# Fitting a minibinder to a mercuric resistance regulator

An arginine projects from a helix of the target, the mercuric resistance operon regulatory protein of Alphaproteobacteria, and places a positive charge right beside a hydrophobic patch. The starting design, a 91-residue minibinder, meets that charge with acidic side chains and covers the patch with nonpolar ones.

Target sequence: MLRRAELASRLGCNLETIRYYEKIGLLPEPARSPSGHRLYSNVDQLRLRFILRARDLGFRTEDVRSLLGINDGMPSCAEVMVLAEAHLKDIRNRILDLQQMERQLSEIMIGCTGGQTSDCALTDKLFESR

Starting binder: GSRSRSRRRRRRRRRIRKEAEEMIEELEKILKLFANGDSEEAKRLMEEFEKKHGFSFDPIHALLMMMVILEGDPEGLELFRAALEELVAAQ

Predicted complex (target, then binder):
């Protein structure tokens, strides 16, 4: 069993993050010691680590809530796989966008090193209307 | 008669750890089957998993998701095993 500060330190998050997830119901209320201190079990620690990792992978809070079965009960494995596939598709699109940005920035940097600073294409691209 | 509490406690802890390790191996097989699109076989193995370990089906889905999310995270996988030991001990 860990106190909240130990939990935050071990998982590399701040105390406010733990409070937030408790407030919005992603983490259950922890047990308390006889002196009233919050105590977190290994199951509590695992749940927090799952939440943090899913958020790092780009899952939204509502997706994490669905994965934990808070809104509509526990999802089936098929439902989980559908969510994972949709998220993977979104990640692939982000990778393509970043690769395009990398190429465009590289071309702009080549043009700026060979030209005048007042004519740098980087400013034009940053302020370009879509 | 009188029995050593230390020896009985050590044997119980070893059984729990072994069961948790078996659960992880079985969940990895099930995840592999789902990833390959072999969902009927995966569902059948999930039913066998629940029967063997005495869990209801809903916790099995949560365990599978935790395995997916924790892949490639050695500290997370160790915590996952420790949490499984807690769940087994509570049965």
């Amino acid at each position: 069993m860990l106190r909240r500060a130990e939990l935050a330190s071990r998982l590399g998050c701040n105390l406010e993050t733990i409070r937030y997830y408790e407030k919005i119901g992603l983490l259950p209320e922890p047990a308390r010691s006889p002196s009233g201190h919050r105590l977190y079990s290994n199951v509590d620690q695992l749940r927090l680590r799952f939440i943090l990792r899913a958020r790092d992978l780009g899952f939204r809070t509502e997706d994490v809530r669905s994965l934990l079965g808070i809104n509509d009960g526990m999802p089936s494995c098929a439902e989980v796989m559908v969510l994972a596939e949709a998220h993977l598709k979104d990640i692939r699109n982000r990778i393509l966008d970043l690769q395009q940005m990398e190429r465009q920035l590289s071309e702009i940097m080549i043009g700026c090193t060979g030209g005048q600073t007042s004519d740098c294409a980087l400013t034009d691209k940053l302020f370009e209307s879509r | 008669g009188s029995r050593s509490r230390s020896r009985r406690r050590r044997r119980r802890r070893r059984r729990i750890r072994k069961e948790a390790e078996e659960m992880i191996e079985e969940l990895e097989k099930i995840l592999k089957l789902f990833a390959n699109g072999d969902s009927e076989e995966a569902k059948r193995l999930m039913e066998e998993f629940e029967k063997k370990h005495g869990f209801s089906f809903d916790p099995i889905h949560a365990l599978l998701m935790m395995m997916v999310i924790l892949e490639g995270d050695p500290e997370g996988l160790e915590l996952f095993r420790a949490a499984l030991e807690e769940l087994v001990a509570a049965q």

Every structure and effect on binding described here comes from computation, not experiment.

The arginine is target R49, which forms salt bridges with binder D73 and E75. Nearby, binder helix 3 lies against target L46 and F50, while helix 4 runs along target N42, V43, Q45 and L46. Each variant is compared with the parent sequence, the best design up to that point, and all substitutions are in the binder.

## H61F, L79I and E86R

What happens when H61F in helix 3 joins L79I and E86R in helix 4? The combination is predicted to impair binding. In the parent, H61 hydrogen bonds to the backbone of target P75, E86 does the same at N42 and V43, and L79 rests on N42, Q45 and L46. Lost hydrogen bonds could matter, but the variant has no reliable modelled position on the target, and no single substitution can be blamed.

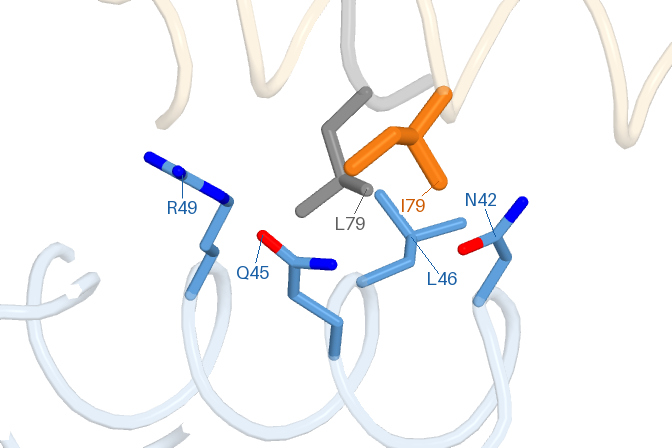
L79I, with the old side chain gray, the new one orange, and target N42, Q45, L46 and R49 blue. Only one of the repeated predictions is pictured each time, with dashes for its possible hydrogen bonds; the discussion ignores those that don't recur across predictions.

## F80W, A82L and A83F

How does helix 4 respond to the larger side chains of F80W, A82L and A83F? Predicted binding is impaired. Originally, F80 touches target L46, A82 touches N42, and A83 fits against V43 and L46. Extra bulk may hold the helices apart, although the new arrangement is uncertain.

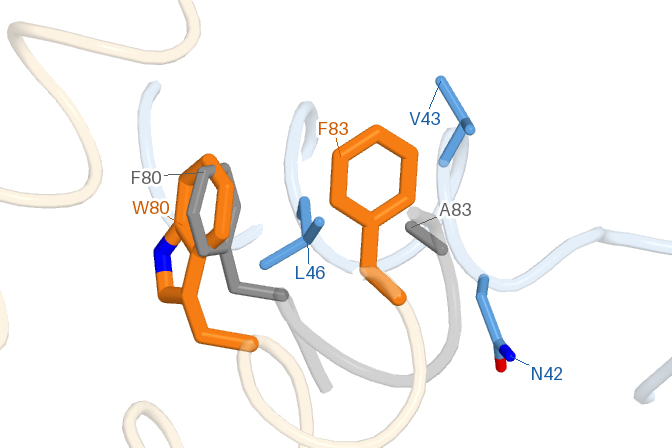
A83F and F80W beside target N42, V43 and L46.

## E86H

What does E86H do alone? It is predicted to impair binding. The glutamate hydrogen bonds to target N42 and to the backbone of N42 and V43, where a helix begins. A carboxylate suits the exposed backbone NH groups at such a site, and histidine is probably a poor stand-in.

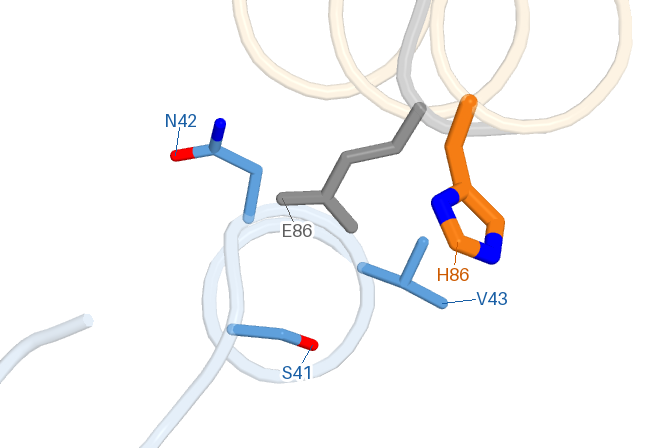
E86H laid onto the parent's pose, near target S41, N42 and V43.

## S39H and A62L

What follows from S39H in helix 2 with A62L in helix 3? Together they impair predicted binding. In this parent, S39 has no stable target partner and A62 only grazes target M74. With no dependable model of the variant complex, these sparse contacts leave the result unexplained.

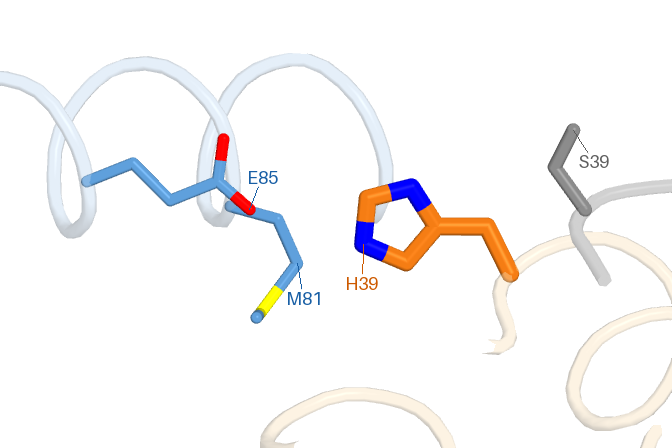
S39H with target M81 and E85.

## A62L

And if A62L is made by itself? This too is predicted to impair binding, so it needs no help from S39H to do so. Alanine's light touch on target M74 does not guarantee spare room, and leucine may crowd either the target or the binder's own helices.

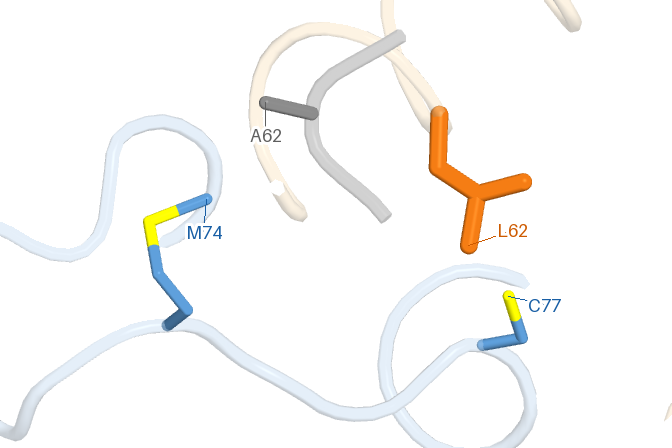
A62L laid onto the parent's pose, near target M74 and C77.

## M65S, E71L and F80K

How do M65S in helix 3, E71L in the following loop and F80K in helix 4 fare? The calculation has them impairing binding. M65 originally lies against target L67 and V80, and F80 against L46, while E71 just brushes R53. Serine and lysine plausibly cover the hydrophobic surface poorly, though their effects are not separated.

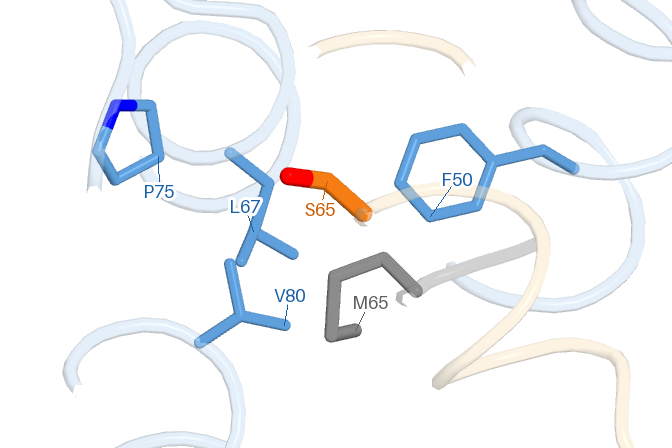
M65S among target F50, L67, P75 and V80.

## I69Y and E86G

What comes of pairing I69Y in helix 3 with E86G? The pair is predicted to impair binding. I69 contacts target F50 and R53, but where the tyrosine would settle is unclear. Glycine removes the carboxylate that engages target N42 and V43, so the result cannot be read as a verdict on tyrosine.

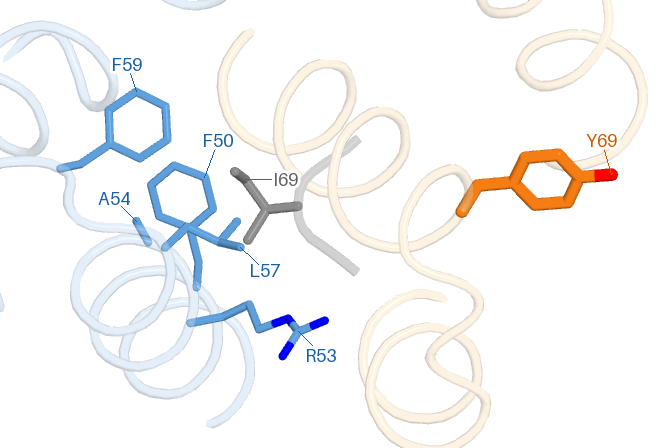
I69Y laid onto the parent's pose, with target F50, R53, A54, L57 and F59.

## E86P

What does proline do in E86P? Computed binding is impaired. Proline cannot reproduce glutamate's hydrogen bonds to target N42 and V43, and it may also distort helix 4. Since histidine is disfavored here too, the missing carboxylate is the simplest shared explanation.

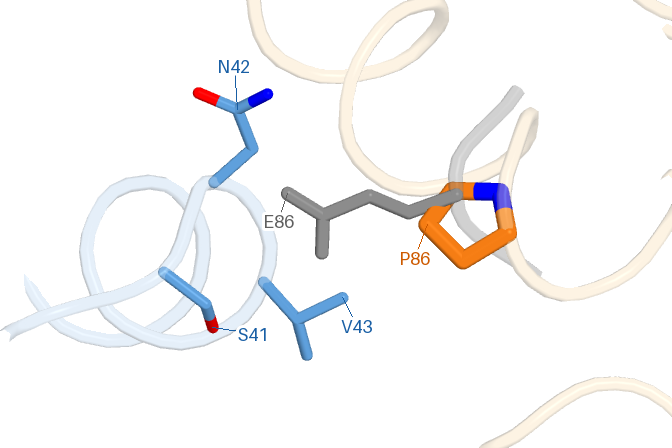
E86P laid onto the parent's pose, beside target S41, N42 and V43.

## E75R, L79W and E86L

What if helix 4 takes E75R, L79W and E86L together? They are expected to impair binding. E75R puts a positive charge where the parent has a salt bridge to target R49, L79W enlarges a side chain already resting on the target helix, and E86L again removes the carboxylate. Any of these could contribute, and the variant cannot be placed with confidence.

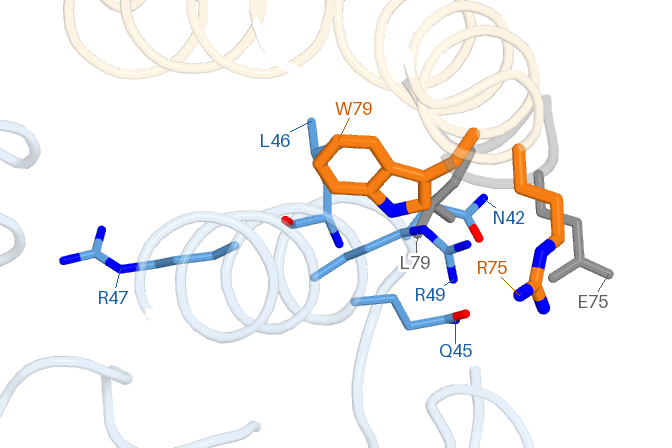
L79W and E75R laid onto the parent's pose, with target N42, Q45, L46, R47 and R49.

## L79E

How does the single charged substitution L79E behave? It is predicted to impair binding. Leucine supplies a nonpolar surface to target N42, Q45 and L46. Although target R49 is close, partly burying a glutamate probably costs more than that attraction returns.

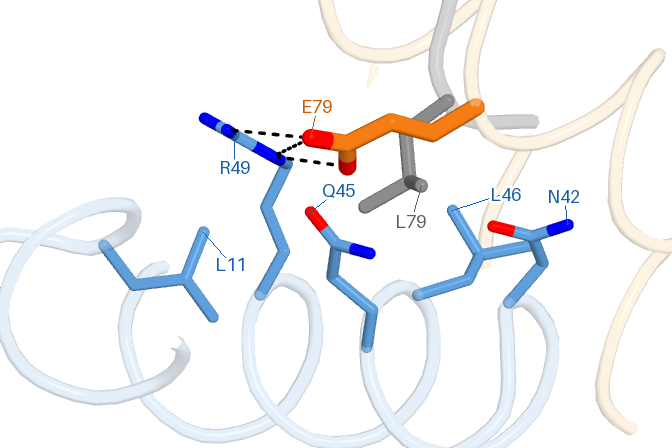
L79E with target L11, N42, Q45, L46 and R49.

## F57M, I69F and L70F

What is the effect of F57M, I69F and L70F, all in helix 3? They are predicted to improve binding, and this variant becomes the parent sequence. The binder shifts on the target. F69 keeps the contact that I69 has with target F50, but not the packing or backbone hydrogen bond with R53. F70 gives up leucine's contact with target R49 without finding a steady partner, position 57 has none before or after, and binder M65 leaves target V80.

Aromatic packing on target F50 may help, but these contacts, mostly losses, do not explain the gain. The credit belongs to the group.

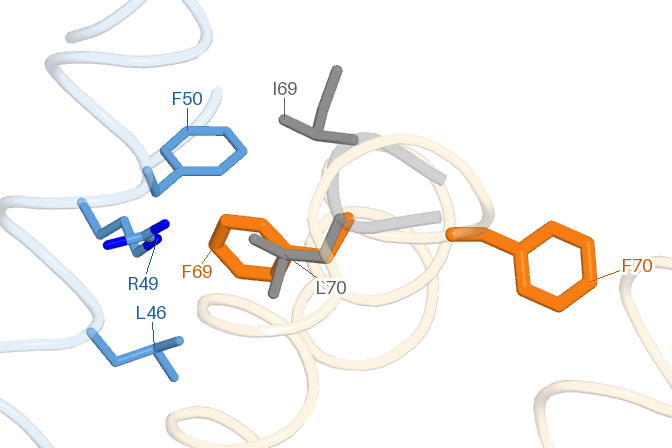
I69F and L70F near target L46, R49 and F50, with the old binder laid onto the new pose.

## L79E, F80I and A82L

How does this parent take L79E, F80I and A82L? The set impairs predicted binding. L79 now lies against target R49 as well as N42, Q45 and L46, while F80 meets L46 and A82 skims N42. Changing both of these neighbors of target L46 may spoil its hydrophobic cover, though no reliable structure shows this.

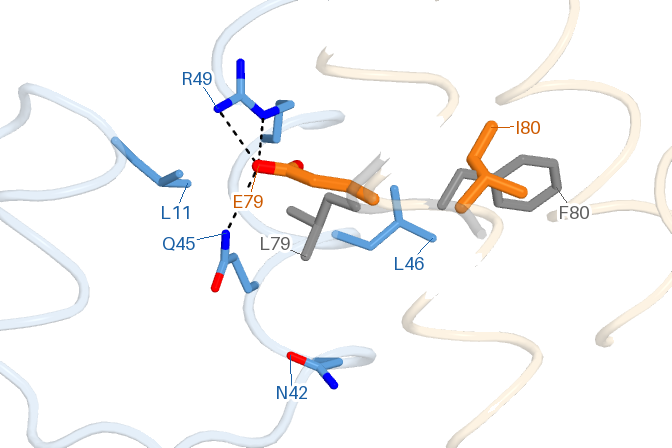
L79E and F80I with target L11, N42, Q45, L46 and R49.

## L79E on the current parent

What does L79E alone do in this setting? Once more, it is predicted to impair binding. Seeing this in two parent sequences supports the inference that leucine's fit against target N42, Q45 and L46 is worth more than an added negative charge.

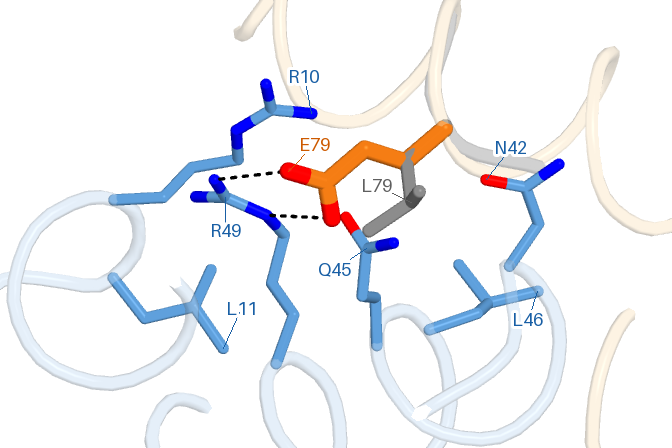
L79E with target R10, L11, N42, Q45, L46 and R49.

## G76Q and L79H

What about G76Q and L79H, a turn apart in helix 4? They are predicted to impair binding greatly. G76 lies at the edge of contact with target L46 and R49, so glutamine may need room that is not available, while histidine puts a polar ring in leucine's place. Both ideas are tentative because the variant's placement is unresolved.

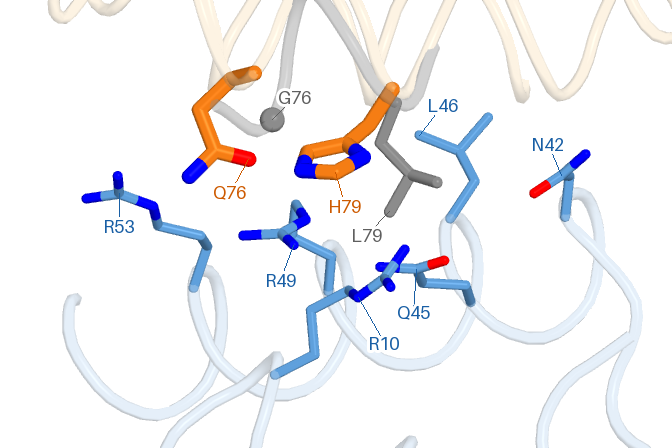
L79H and G76Q with target R10, N42, Q45, L46, R49 and R53.

## D58G

What happens when D58G removes a side chain from helix 3? Predicted binding improves greatly, and the substitution is carried forward. The aspartate scarcely reaches target M74, and glycine makes no lasting contact. The binder shifts, however, and the gains appear in helix 4: A82 settles onto target N42, and E86 gains packing with S41 and a hydrogen bond to the backbone of V43.

Removing the charge or loosening the backbone may let the whole binder seat better. A substitution can thus act far from its own position.

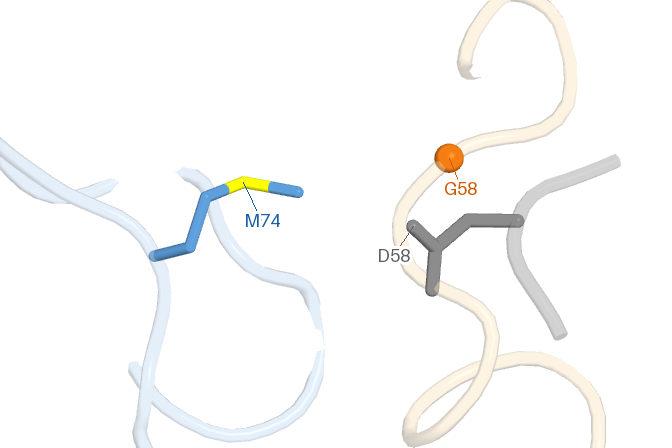
D58G beside target M74.

## P59L and A82L

What do two leucines bring, P59L in helix 3 and A82L in helix 4? They are predicted to improve binding, and both enter the parent sequence. L59 lacks even proline's faint contact with target L68, and L82 meets N42 as alanine does. Elsewhere, F34 in binder helix 1 gains contacts with target A84, E85 and L88.

Replacing proline may let the binder's helices adjust and bring F34 into reach. Neither substitution is tested alone, however, and A82L also occurs in disfavored variants.

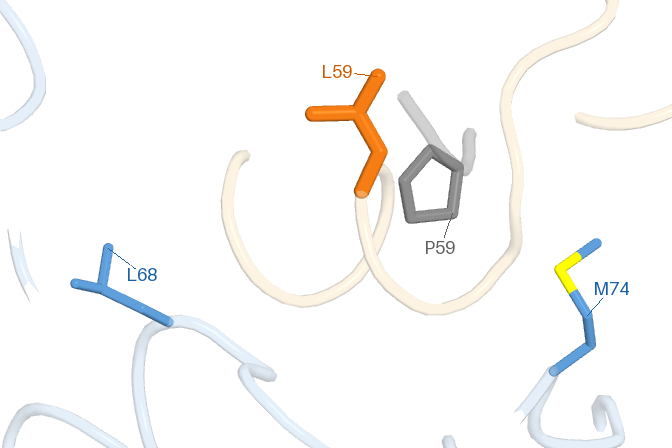
P59L near target L68 and M74.

## S39H and L79E

How do S39H and L79E work in combination? They severely impair predicted binding. By now S39 hydrogen bonds to target E85, and histidine trades that bond for packing against M81 and E85. E79 forms a salt bridge with target R49 but loses leucine's contacts with N42, Q45 and L46. Binder M65 also gains target F50, while binder H61 loses its packing with L67.

The new salt bridge apparently cannot repay these losses, which agrees with the results for L79E alone.

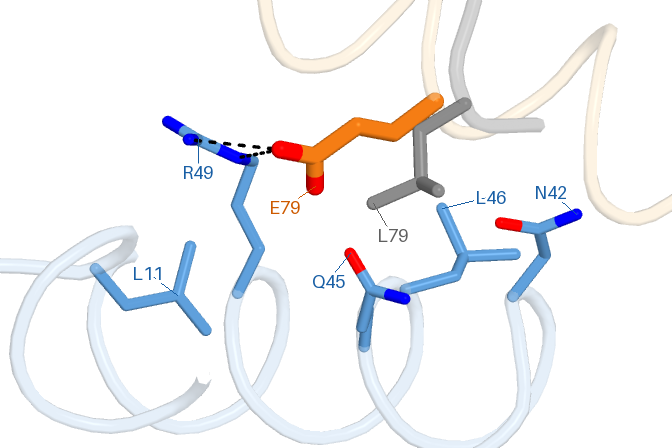
L79E among target L11, N42, Q45, L46 and R49.

## What the target asks of a binder

The best design carries F57M, D58G, P59L, I69F, L70F and A82L. Together they are predicted to improve binding greatly over the start, and the interface is modelled with confidence.

Final binder: GSRSRSRRRRRRRRRIRKEAEEMIEELEKILKLFANGDSEEAKRLMEEFEKKHGFSMGLIHALLMMMVFFEGDPEGLELFRLALEELVAAQ

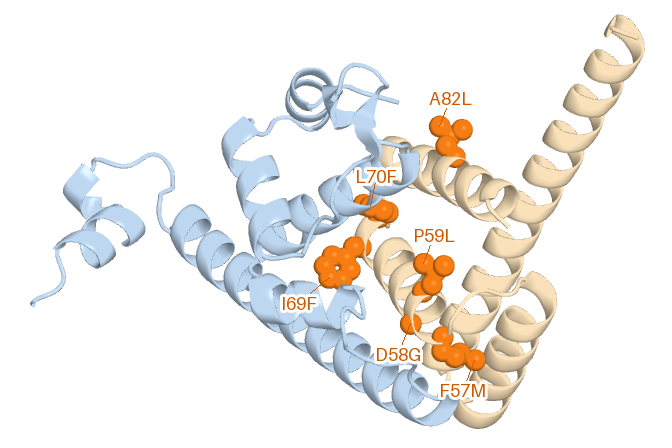
The whole final complex, with the target pale blue, the binder pale orange, and side chains that differ from the start as orange spheres.

The predictions favor a broad hydrophobic face on binder helix 3. In the final model, F69 sits among target F50, A54, L57, F59, L67 and I91, and F70 covers L46, R49, F50 and R53. Binder M65, M66 and F34 extend this nonpolar surface. Polar binder residues add hydrogen bonds, S39 to target E85 and H61 to target H87 and the backbone of L67.

Along helix 4, the predictions favor leucine at 79, hydrophobic cover for target L46, and glutamate at 86 to engage target S41, N42 and V43. Acidic side chains at binder 73 and 75 remain the partners of target R49. Small residues have a place too, with glycine preferred over aspartate at binder 58 and, in the starting design, alanine over leucine at 62.

The clearest choices to avoid, by these predictions, are glutamate at 79 and loss of the carboxylate at 86. Histidine at 39 or 79, added bulk at 76 or 83, and polar side chains at 65 or 80 also look unfavorable, although that evidence comes only from combined substitutions.